# Shaping a minibinder against a Streptomyces DUF4232 protein

The target is a DUF4232 domain-containing protein from Streptomyces.

Target sequence: MRIATRFVSRATASSMVVAALALVGFQATVQTASAATAGAPSVVTCTTANTKLTVTEVSRPINHLLLKATNTGTKPCYAYIAPYLRAGADAQAPVSWAEETTPQAVVTLEPGQSAYAGITTSTPDGEGGAKEKTLGVVFADRNGHAINKEKTLKLPKDGVFFNSAATVTYWQDNAKDALAW

Starting minibinder: MSRKYKRFKRRLQRFFAKAGPKGLSFYGGEFLYRQFLKELRQEPNFEGYAKSLNVKKMKREIKAFAAEYGVDWDLTDEQAQELVDIIKDYAAQ

The predicted pose of the binder on its target:
């Protein structure tokens, strides 16, 4: 099963995957039974579909941005691990994750609550760099796979300089911890 | 994290982005890089592992690694040598 799922994921990033079900000789109405009401997940995964994303420049520390994800859904959601970030349309790789910032527990957002990721855009020991105008954002699932559609945010002013040393924190439940990195 | 480790991560990530298997999305390549880094960090004798590496072994190991994720990845000799160099350079520090 996992191998087949990986093959489908790699071959067709935008294709729908139709799971084949073994029929057990009962009516189709069993598939639509209200078991979903009783067994529906009480907590969902945070994605670009159930959150509002904003990115802001902060005055301290310098060369930092604050990414904020707010749960706009009706259920709590898990903000797993860290965001995948595309700094500029021509980025060769996502911004590096600062795994040292792993929270003690998965950040859970009740409706209306926010998670925060701090972005260091550059450091002196970085190489190259360019002023980037957009930030693409994708959430990770519990296994670290990127999920769903990328949301493109406009970066402040006329853009923000990023170099090869850019990093982003894991999701934090408050801005202070996100910016302590 | 030391400056040496951060530089190692950047070189490794860039290698995966540049030389990664064809057909992976931007995020699929990053995921694969992160799994490879995790396996290296879990190597109980990293210095001994790095010392044992050559182009032939690296090509074999990368192909086996990628296959665990359903990906067929054949490095050229030049790409394999680059990856060997990245790993050995970090181990020597």

All structures and outcomes here come from computed predictions, not from measurement.

## The first helix and its neighbours

The first mutant combines K9E, Q13F and L24N. In the starting binder, K9 forms a salt bridge with target E99, while Q13 rests against target A93 and hydrogen-bonds to the backbone of target P94. Binder L24, in a loop, has no lasting contact. For binding to the target, the trio is predicted to be very harmful. The mutant cannot be placed reliably, so its contacts are unknown. Charge repulsion and a lost hydrogen bond are plausible causes. The starting design remains the parent, the best design so far, on which each mutant is built.

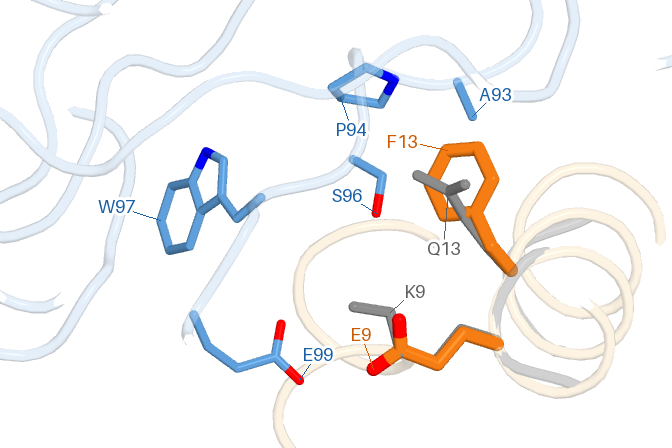
Q13F and K9E laid onto the parent's pose near target A93, P94 and E99, with old side chains gray, new ones orange and target residues blue. Throughout, dashed lines are the polar contacts of just the one model drawn; the discussion ignores those that don't recur across predictions.

L24I alone changes that loop leucine, which has no steady partner. Should it be made, predicted recognition of the target will continue essentially unaltered. Isoleucine finds no partner either, which probably explains why the different branching matters little.

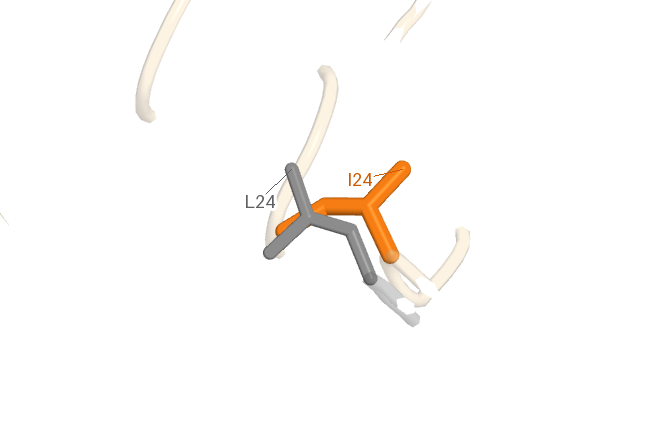
L24I, with no target residue close enough to draw.

Next come A17T, E30V and Y69E. Binder A17 grazes target Q92 and A93, E30 in the second helix lies against target Y84 and P94, and binder Y69 has no stable contact. The predicted classification is strongly affinity-reducing. In a shifted pose, T17 meets target A93 and P94, and V30 keeps the old partners and adds target W97, while binder Q13 leaves target A93. Losing the charge at position 30 may contribute, but the three effects cannot be separated.

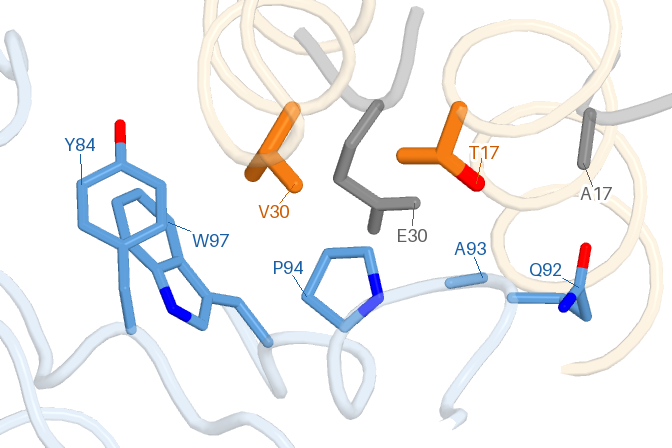
E30V and A17T beside target Y84, A93, P94 and W97.

Another mutant carries M1H, Q13N and R14L. Binder M1 touches target E100, Q13 holds target A93 and P94, and binder R14 has no steady partner. The change hurts predicted binding. H1 loses the contact, and N13 and L14 only brush the surface around target A93. Asparagine is one carbon shorter than glutamine and may fall short of the backbone hydrogen bond.

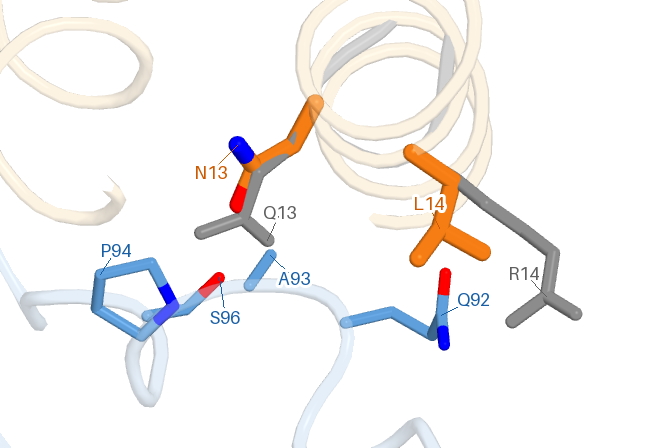
Q13N and R14L near target Q92, A93, P94 and S96.

## The aromatic face of the second helix

M1L and F26I alter the residue touching target E100 and a ring lying across target R86 and the loop from A91 to P94. The modelled effect on binding is about neutral. L1 makes no lasting contact, I26 keeps only target R86 and P94, and binder K9 loses its salt bridge. A smaller hydrophobic side chain apparently covers enough of this patch. The parent stays the same.

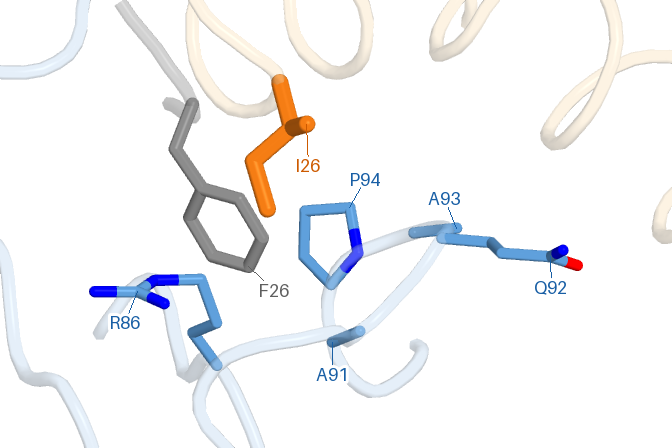
F26I against target R86 and A91 to P94.

R3L, F31Y and Y49L are made together. Binder R3 skims target D125, F31 sits on target G144 and H145, and binder Y49, in the third helix, has no stable contact. It seems from the prediction that this mutant binds more strongly than the parent. L3 settles against target D125, Y31 keeps the ring's partners, and L49 reaches target F7 and V8. The shifted pose also pairs binder E68 with target R6 in a salt bridge. The wider interface may explain the gain, though no single mutation can be credited. All three are carried forward.

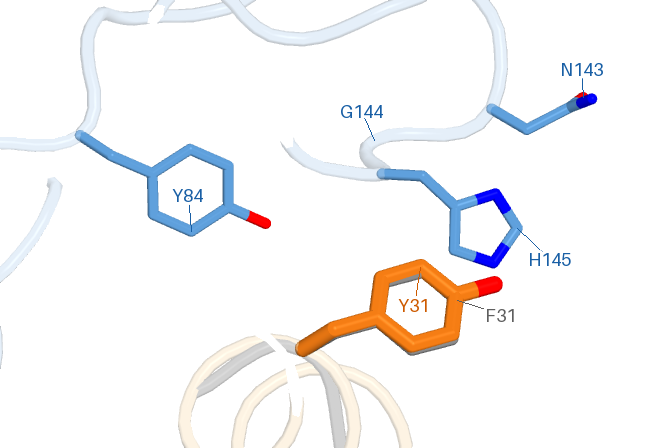
F31Y near target Y84, N143, G144 and H145.

## Charged and polar side chains

E43D shortens a binder loop residue that lightly touches target T5. For predicted binding, it is inconsequential. D43 rests on target I3, and binder Y31 and Y69 reach target L21, while binder L49 and E61 leave target F7. These gains and losses may cancel, and the mutation is not kept.

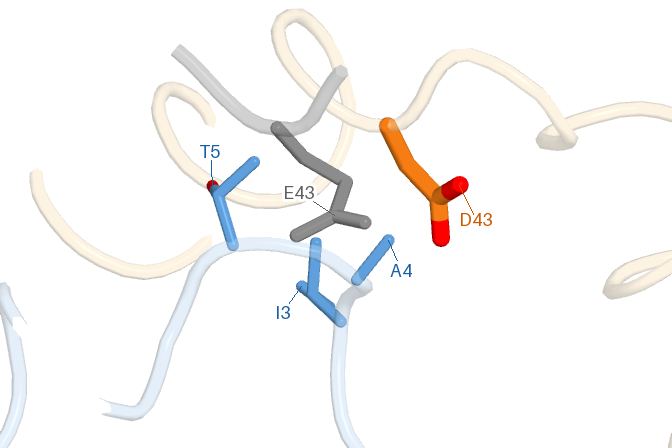
E43D beside target I3, A4 and T5.

The next mutant combines R10I, R41E and S52D. Binder R10 forms a salt bridge with target D125, hydrogen-bonds to the backbone of target S164, and lies against that residue and A165. In this parent, R41 only grazes target E99, and binder S52 has no steady partner. Should these mutations be made, recognition is expected to deteriorate sharply. I10 retains only packing against target S164, and neither new acid makes lasting contact. Binder K9 loses its bonds to target W97 and E99, and binder E68 its bridge to target R6. Removing positive charge opposite an acidic surface is the likely cost.

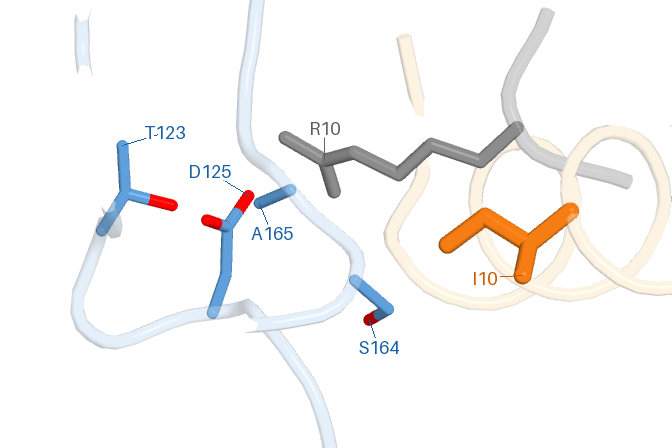
R10I near target T123, D125, S164 and A165.

Q13R and E30D change two binder residues that share target P94, the first also touching target A93 and the second target Y84. The computed classification is affinity-reducing. R13 keeps the backbone hydrogen bond but trades target A93 for S96, and D30 keeps both partners. The pose shifts, making some contacts elsewhere and breaking others, including the bridge from binder E68 to target R6. This rearrangement may be responsible, but neither mutation is isolated.

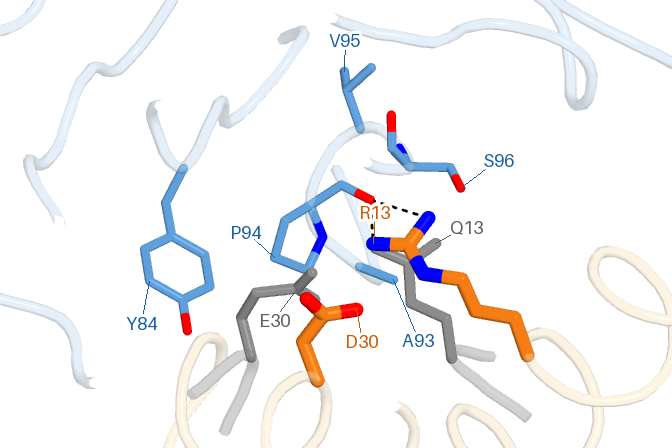
Q13R and E30D around target Y84, A93, P94 and S96.

## The surface around target P94

F26D and K57M replace the ring spanning target R86 and A91 to P94, and a fourth-helix lysine that hydrogen-bonds to the backbone of target F7. The change badly hurts predicted binding. No trustworthy pose emerges. A plausible reason is that aspartate is costly to strip of water and offers little hydrophobic surface, though K57M may contribute.

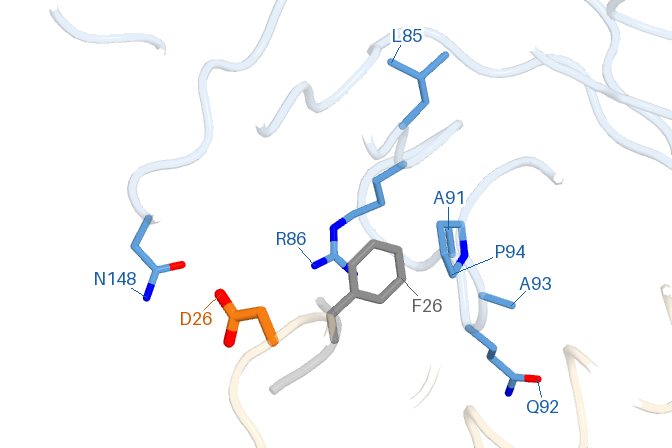
F26D with target R86, A91 to P94 and N148.

F26W alone enlarges the ring on that same patch. Its predicted effect on binding is highly detrimental. W26 keeps every partner and even hydrogen-bonds to the backbone of target Q92, but the pose shifts and binder L49 and E61 leave target F7. The local contacts do not explain the loss. Since isoleucine is tolerated here, excess bulk is a reasonable guess.

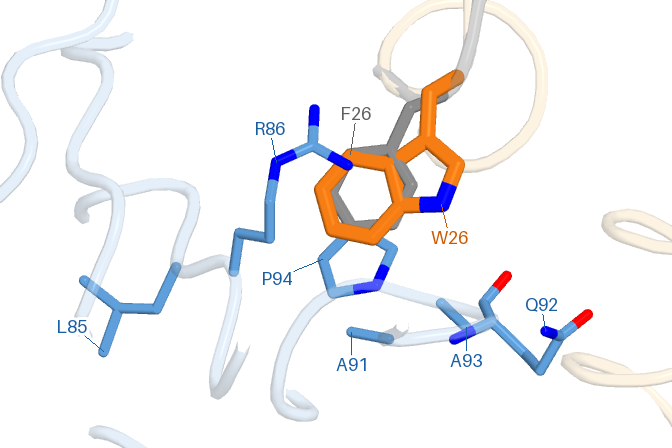
F26W against target L85, R86 and A91 to P94.

G29N adds a side chain at a second-helix position with no steady target contact. In the prediction, this mutant seems to bind more strongly than the parent. N29 has no lasting contact either, but the pose shifts and binder L24 and Y31 meet target L21. The benefit is probably indirect, perhaps because replacing a flexible glycine steadies the helix. G29N joins the parent.

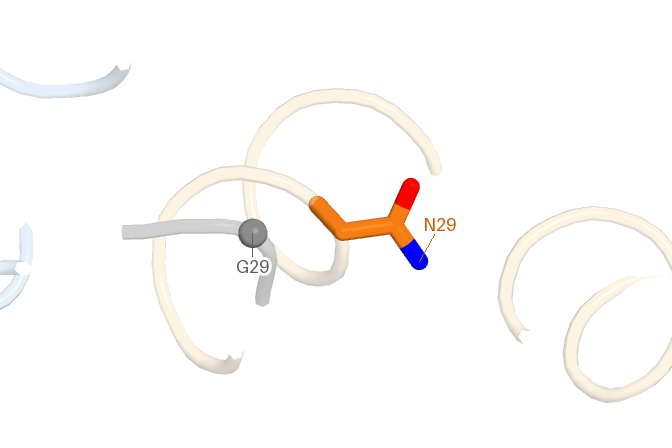
G29N, with no target residue near enough to show.

E30Q turns the acid lying against target Y84 and P94 into an amide of similar size. For binding to the target, it is computed to be harmful. Q30 touches the same residues, so the contacts offer no explanation. Because the shape hardly changes, the negative charge itself probably matters.

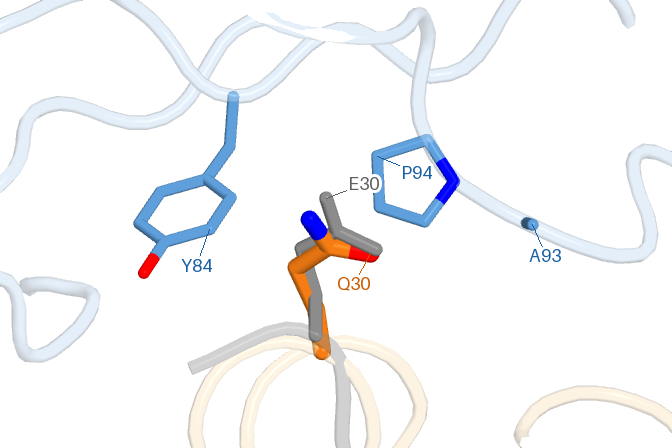
E30Q beside target Y84, A93 and P94.

R7K is now paired with E30D. Binder R7 skims target D125, and E30 still rests on target Y84 and P94. Should both mutations be made, recognition is predicted to improve. K7 has no steady contact, and D30 keeps only target P94. Binder R34 now lies against target Y84, while binder R10 stops packing against target S164. The shorter acid may keep the charge while making room for R34. However, E30D fares worse alongside Q13R in an earlier parent, so context matters and the credit belongs to the pair. Both mutations are carried forward.

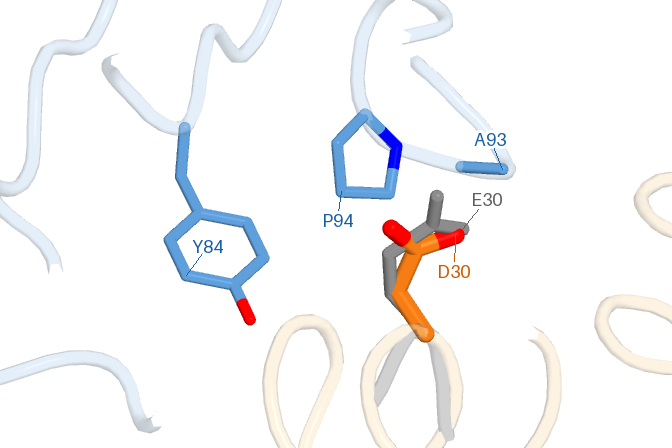
E30D beside target Y84, A93 and P94.

## Facing the target's N-terminal segment and strands

E39D and R41K both preserve charge in the second helix. Binder E39 brushes target R2 and I3, and R41 forms a salt bridge with target E99. The predicted classification is roughly affinity-neutral. D39 loses its faint contacts while K41 keeps the bridge, suggesting that either positive side chain can serve. The parent is unchanged.

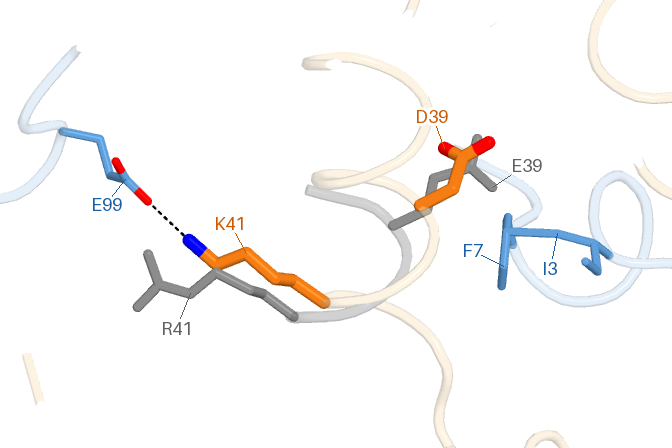
E39D and R41K near target I3, F7 and E99.

E61F replaces a fourth-helix glutamate that just reaches target R6. The change is about neutral for modelled binding. F61 lies against target A4 and F7. As the pose shifts, binder E39 and L40 also meet target F7, and binder P44 meets target R6. Extra packing here apparently adds little, and the mutation is not kept.

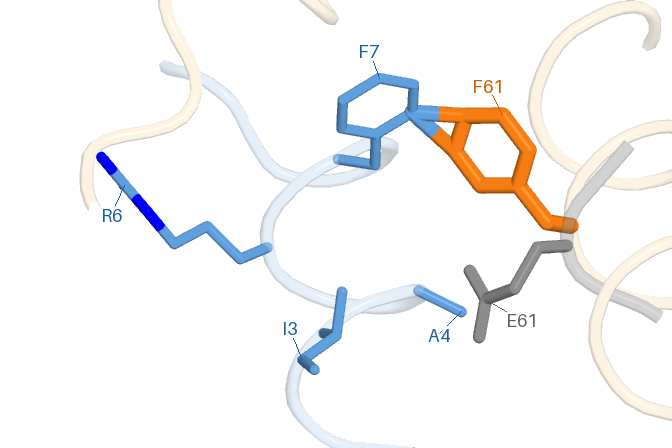
E61F near target I3, A4, R6 and F7.

Another mutant combines Y27F, D30N and F36R. Binder Y27 sits against target Y84, V138 and A146 and hydrogen-bonds to target E150, while D30 touches target P94 and F36 touches target I3. The predicted effect on binding is severely detrimental. F27 spreads onto target L85, R86 and P94 but lacks the hydroxyl for the hydrogen bond. N30 stays on target P94, R36 loses its contact, and binder R34 no longer packs against target Y84. The missing hydroxyl, negative charge and hydrophobic contact could each contribute.

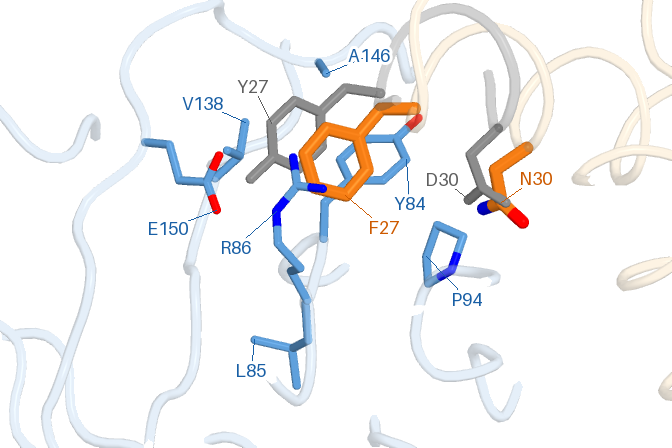
Y27F and D30N among target Y84, R86, P94, V138, A146 and E150.

## The whole interface

The best design carries R3L, R7K, G29N, E30D, F31Y and Y49L. It is predicted to bind far better than the starting design, with a confidently modelled interface.

Its sequence: MSLKYKKFKRRLQRFFAKAGPKGLSFYGNDYLYRQFLKELRQEPNFEGLAKSLNVKKMKREIKAFAAEYGVDWDLTDEQAQELVDIIKDYAAQ

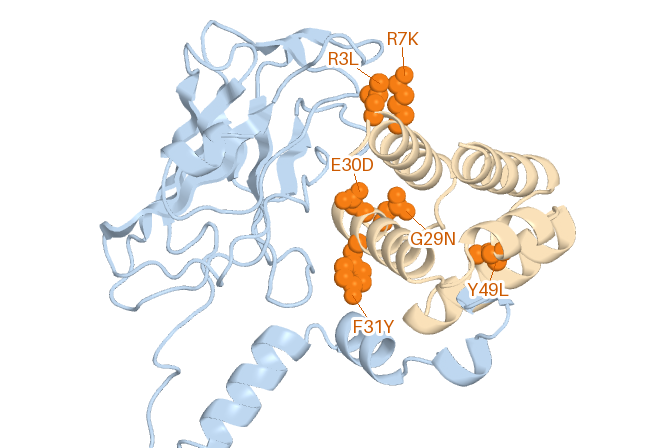
The final complex, with the target pale blue, the binder pale orange and side chains that differ from the start as orange spheres.

The predictions favor a binder whose first two helices carry most of the interface. Positive side chains at binder positions 9, 10, 14 and 41 meet target E99, D125 and E127, and lysine appears as acceptable as arginine at 41. Glutamine at 13 reaches the backbone of target P94.

On the second helix, the predictions favor a moderately sized hydrophobic residue at 26, either phenylalanine or isoleucine, and an acid at 30. They also favor asparagine over glycine at 29, although it makes no steady contact. The best design has tyrosine at 27 bonding to target E150, tyrosine at 31 over target G144 and H145, arginine at 34 against target Y84 and W97, and phenylalanine at 36 on target I3, though none of these is tested alone.

The clearest things to avoid are tryptophan at 26 and glutamine at 30, each predicted to weaken binding by itself. Combined mutants also argue against an acid at 26, replacing the glutamine at 13, and removing or reversing the positive charges at 9, 10 and 41. Added contacts alone do not guarantee better predicted binding.